Q: What surface does this minibinder cover on its target, a TfoX N-terminal domain-containing protein?

Target: MPYDRALADRIRALLDDQPDLTEKAMFGGLAFLVGGAMAVAAGSQGDVMVRVDPAESDGLVADGGAHRMVMRGREMDGWLRVPAAHLDDAALERWVRRGVARASSLRST

Starting binder: MDRELTPEQARELEEREFEFFAVMSAGLSEREADRALRMFRRARRERDLRELIRFMRRRMEERGASEDERRNLRLAREIVLETYREIANR

A: It covers strands bearing the target's M26, M38, M49 and W79, flanked by one loop carrying F27 and another running through M71, R72, R74 and M76. All structures and binding effects here are computed predictions, not experimental findings.

Q: What's the binder mutant S66->P/E69->A/L75->R likely to do to binding?

A: Likely enhance it, so all three changes carry forward. On helix 4, L75 rests against target R74. Arginine keeps that contact and also reaches the target's M76, hydrogen-bonds to its E75 backbone and forms a salt bridge with its D77. Binder positions 66 and 69 make no steady contact before or after, but no single change can take the credit.

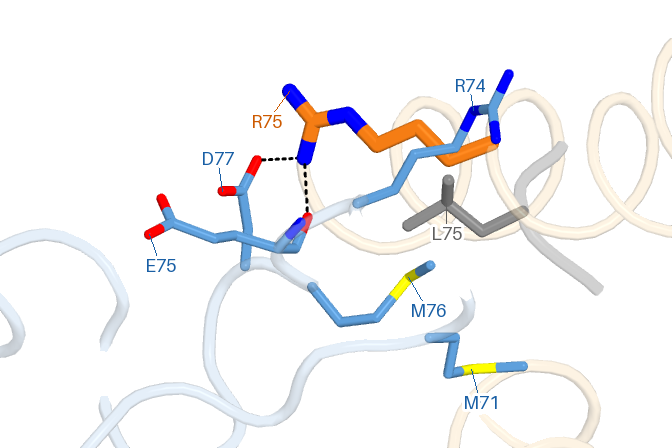
L75->R beside target R74, E75, M76 and D77, with the old side chain gray, the new one orange and target residues blue. Throughout, dashed lines are the polar contacts of just the one model drawn; the description keeps to bonds found in a majority of the models.

Q: Is the F20->P mutant a stronger binder than the best design so far?

A: Yes, it is predicted to be far stronger, and it is kept. Both residues lie against target M71, so that contact doesn't explain the gain. Proline may reshape helix 1: binder F21 now meets target F27, while binder E17 and F18 lose their hydrogen bonds to its backbone.

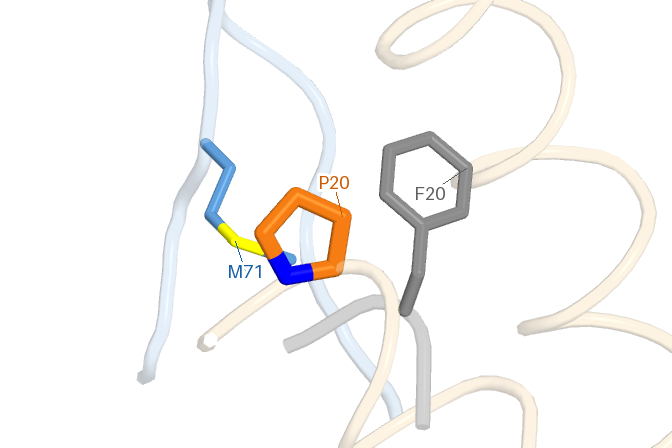
F20->P beside target M71.

Q: How would you describe the impact of E30->I on binding?

A: Negative, most likely. On helix 2, E30 hydrogen-bonds to target T22 and touches target L33. Isoleucine meets the target's T22 and G36 but cannot make that bond, which suggests a polar group matters here.

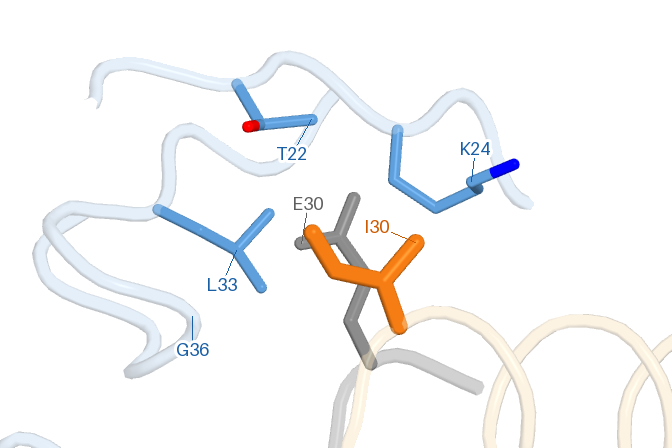
E30->I among target T22, K24, L33 and G36.

Q: If the best design so far acquires E15->R/T83->V/E86->R, which way does binding move?

A: Downward, most likely. Binder T83 and E86 hold target R72 through a hydrogen bond and a salt bridge. Valine loses the first, and arginine replaces the second with a like charge, plausibly an unfavorable pairing. Binder position 15 loses only a glancing contact.

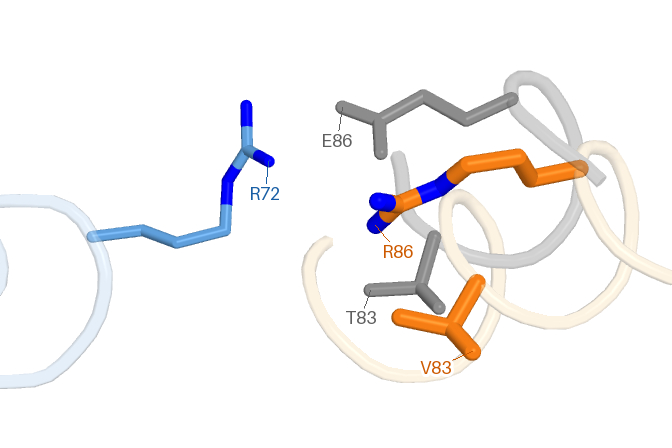
T83->V/E86->R near target R72.

Q: Consider E14->R/R75->L/E86->S. Does it raise, lower or preserve binding?

A: It is predicted to raise it, making this the best design so far. Binder position 14 stays against target F27. The restored leucine lies against the target's R74 and M76 but gives up the polar links to its E75 and D77. Serine loses the salt bridge to target R72, while binder E17 gains one, perhaps compensating. The individual contributions are unresolved.

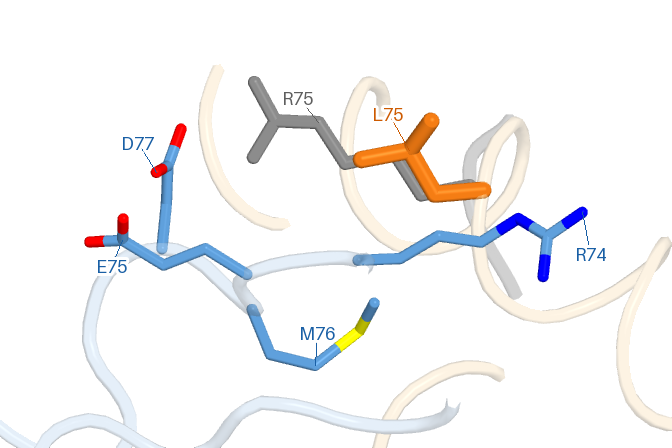
R75->L beside target R74, E75, M76 and D77.

Q: Would you keep the E17->I/E19->S/L75->V mutant or drop it?

A: Drop it; predicted binding suffers badly. Helix 1 loses its salt bridges to target R72 and R81. Serine still hydrogen-bonds to the latter but no longer reaches target M49 or M69. Valine keeps leucine's partners, so the missing glutamates seem the likelier cause.

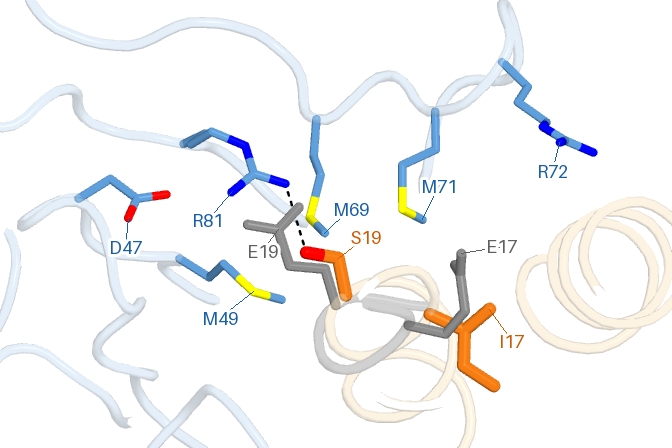
E17->I/E19->S with target M49, M69, R72 and R81.

Q: What's P20->L/E30->L/I79->D likely to do to binding?

A: Likely diminish it. The binder shifts, and its position 20 leaves target M71. Binder E30, by now bonded to target T22 and K24, gives way to a leucine touching only target G36. Aspartate loses I79's contact with target R74 and its backbone hydrogen bond to target R72. Any of these could contribute.

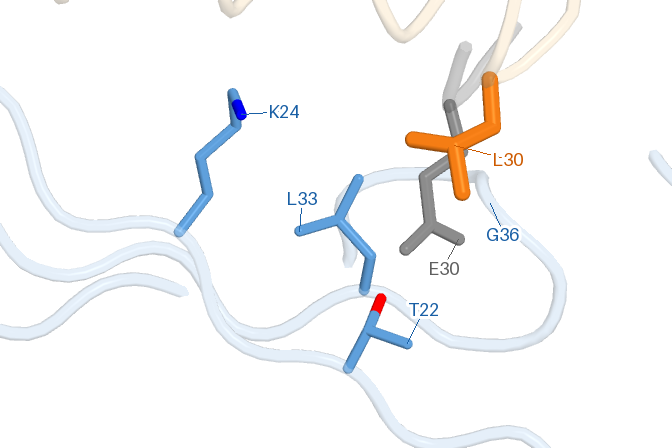
E30->L among target T22, K24, L33 and G36.

Q: Is E17->L/F18->G/L75->D a stronger binder than the best design so far?

A: No, it is modelled as much weaker. Binder F18 nestles among target M26, G28, G29, A41 and M49, and glycine leaves that largely nonpolar patch unfilled. Binder position 17 also loses its salt bridge to target R72, and position 75 its contact with target M76.

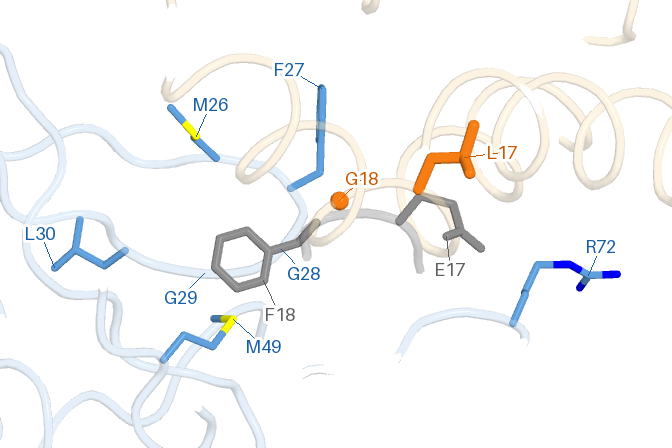
E17->L/F18->G with target M26, G28, G29, M49 and R72.

Q: How would you describe the impact of R16->D/E19->Q/E78->K?

A: Strongly negative, most likely. Aspartate turns a like-charge encounter with target R72 into a salt bridge, but glutamine loses E19's hold on target M49, M69 and R81, and the binder moves. Binder E78 has only a faint contact to lose. One improved charge pair apparently cannot offset the disruption.

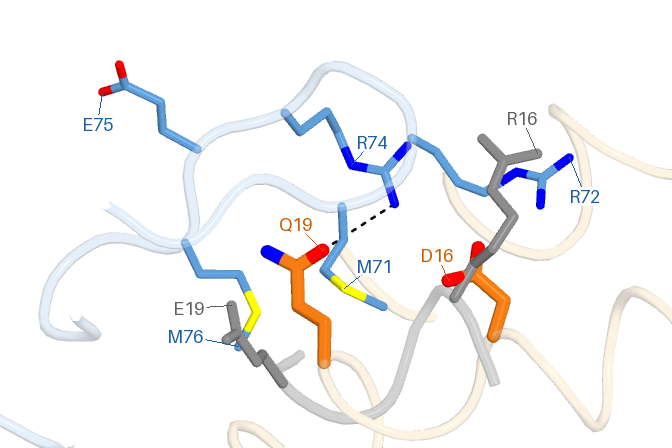
R16->D/E19->Q near target M71, R72 and R74, with the old binder laid onto the new pose.

Q: Suppose the best design so far acquires R14->M/P20->L/I79->D. Where does binding go?

A: Sharply downward, most likely. Methionine still meets target F27, and leucine touches target M71 and M76. Aspartate pairs with target R72 but leaves target M71 and R74, while binder E17 loses its own salt bridge. Giving up proline's constraint and isoleucine's nonpolar bulk may outweigh the new contacts.

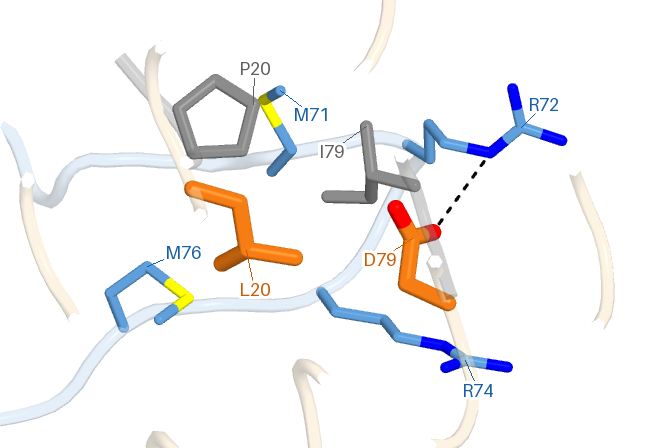
P20->L/I79->D with target M71, R72, R74 and M76.

Q: Consider R14->M alone. Does it raise, lower or preserve binding?

A: It lowers predicted binding. Both side chains lie against target F27, so the local contacts offer no clear explanation. Farther away, binder E30 and L37 lose packing against target K24 and M26, respectively.

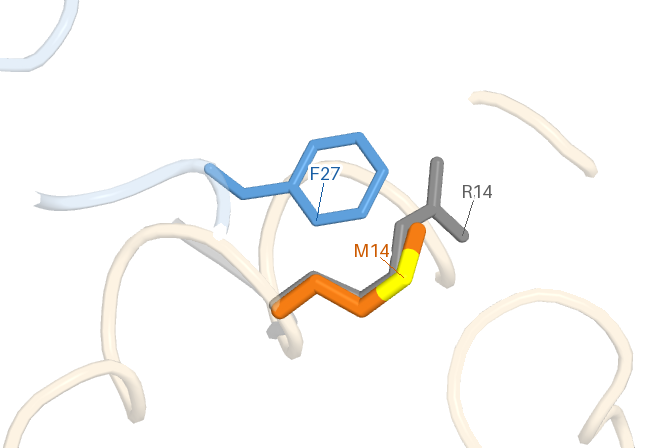
R14->M beside target F27.

Q: Would you keep or drop F18->R/A26->W/R71->K?

A: Drop it; binding is expected to fall steeply. Arginine abandons phenylalanine's patch and touches only target F27, as might be expected of a charge at a nonpolar site. Tryptophan gains contacts with target M26, M38, M69 and W79 but loses A26's backbone hydrogen bond to target R51. Lysine keeps the salt bridge to target D77, though not the bond to target E75.

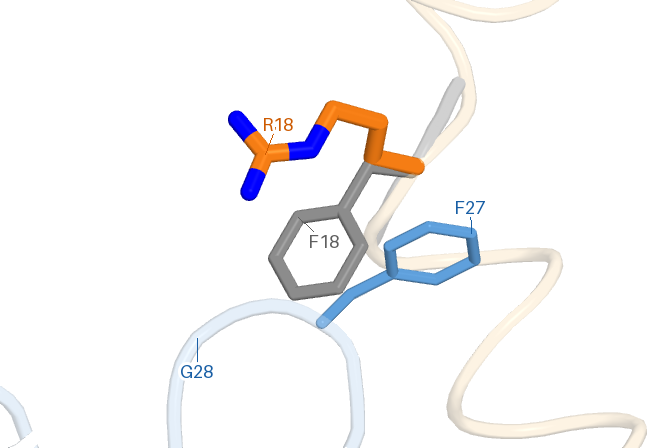
F18->R near target F27 and G28, with the old binder laid onto the new pose.

Q: What's G27->E/E30->R/P66->F likely to do to binding?

A: Likely diminish it greatly. In the binder's loops, glutamate gains a salt bridge to target R51 and phenylalanine settles against target L106. At position 30, however, arginine loses the bond to target T22 and merely grazes target K24. Putting a positive charge beside that lysine plausibly contributes.

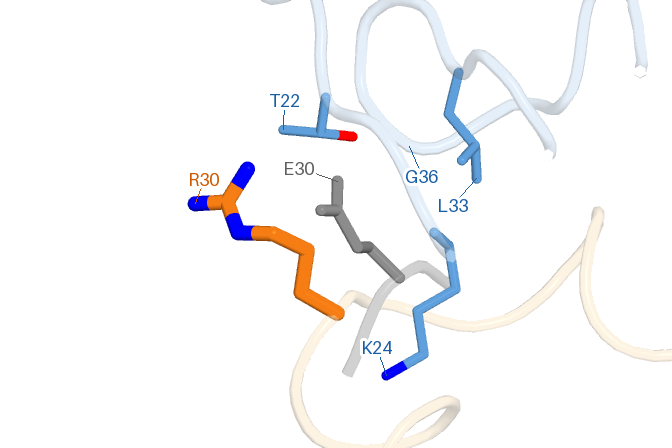
E30->R among target T22, K24, L33 and G36.

Q: Is the single mutant F18->G stronger than the best design so far?

A: No, it is computed to be far weaker. Phenylalanine's fit against target M26, A41 and M49 disappears, and glycine only brushes target F27 and G28. With no accompanying change, this is direct support for binder F18 as an anchor.

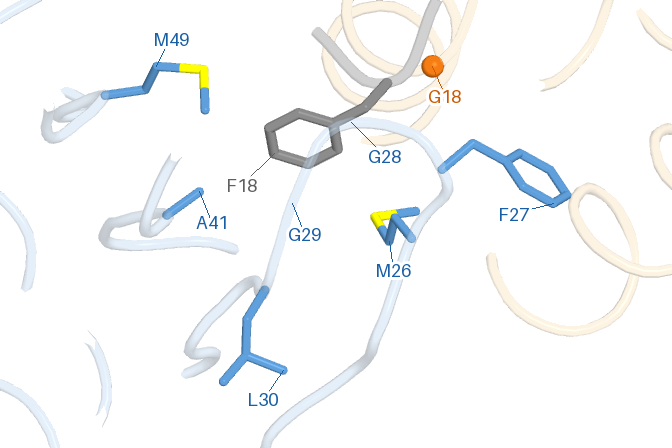
F18->G with target M26, F27, G28, A41 and M49.

Q: How would you describe the impact of F18->L/V23->Y/D34->W?

A: Very negative, most likely. The binder shifts, and leucine reaches only target F27, hinting that nonpolar character alone may not replace the ring. The other changes cloud that reading: tyrosine loses V23's contact with target M69, and tryptophan removes D34's salt bridge to target K24.

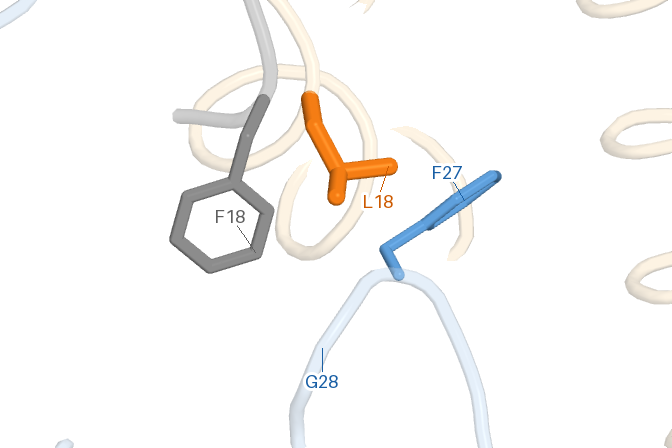
F18->L near target F27 and G28, with the old binder laid onto the new pose.

Q: If the best design so far acquires R14->L/A26->R/N72->L, which way does binding move?

A: Far downward, most likely. Beforehand, binder R14 touches target F27, the backbone of A26 bonds to target R51, and N72 lies against target M76 while bonding to target D77's backbone. The mutant cannot be placed reliably on the target, so its contacts cannot explain the drop.

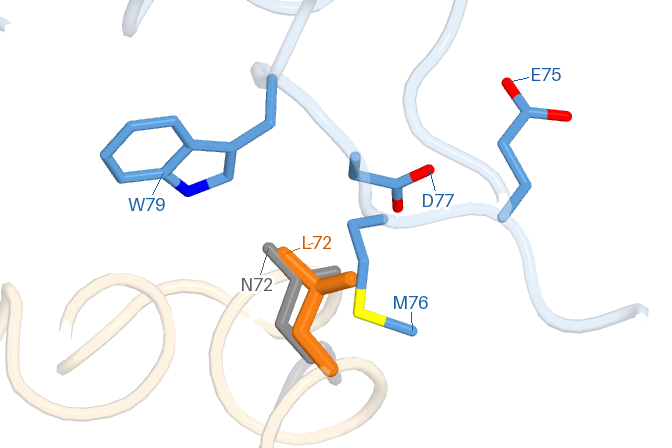
N72->L near target M76, D77 and W79, with the mutant laid onto the earlier design's pose.

Q: Which design comes out best overall?

A: The one carrying E14->R/F20->P/S66->P/E69->A/E86->S relative to the start, with position 75 back at leucine. It is predicted to bind far better than the starting binder, and its interface is modelled with confidence.

Its sequence: MDRELTPEQARELREREFEPFAVMSAGLSEREADRALRMFRRARRERDLRELIRFMRRRMEERGAPEDARRNLRLAREIVLETYRSIANR

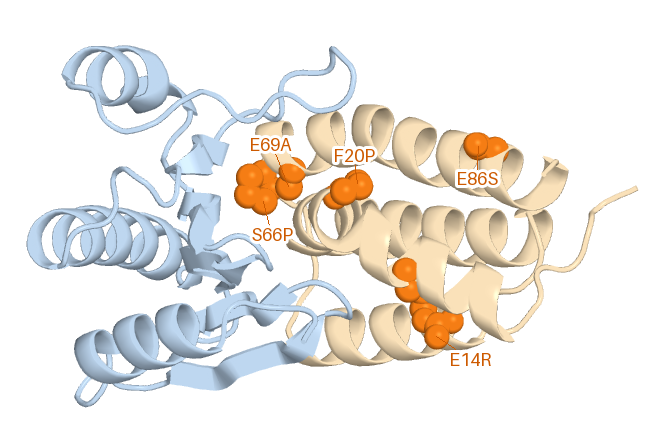
The final complex, with the target pale blue, the binder pale orange and side chains that differ from the start as orange spheres.

Q: What does this target want from a binder?

A: On binder helix 1, the predictions favor phenylalanine at 18 to fill the patch around target M26, A41 and M49, proline over phenylalanine at 20, and arginine over methionine at 14. On helix 2, they favor glutamate at 30, facing target T22 and K24. Single changes support each of these.

Combined changes point, less firmly, to acidic binder residues at 17, 19 and 34, opposite target R72, R81 and K24. They also suggest nonpolar side chains at binder 23 and 79 against the target's methionine-rich loop, while 75 accommodates leucine or arginine. The predictions argue against shrinking or charging binder position 18, stripping out those acids, or making position 30 nonpolar or positive, even when new contacts appear elsewhere.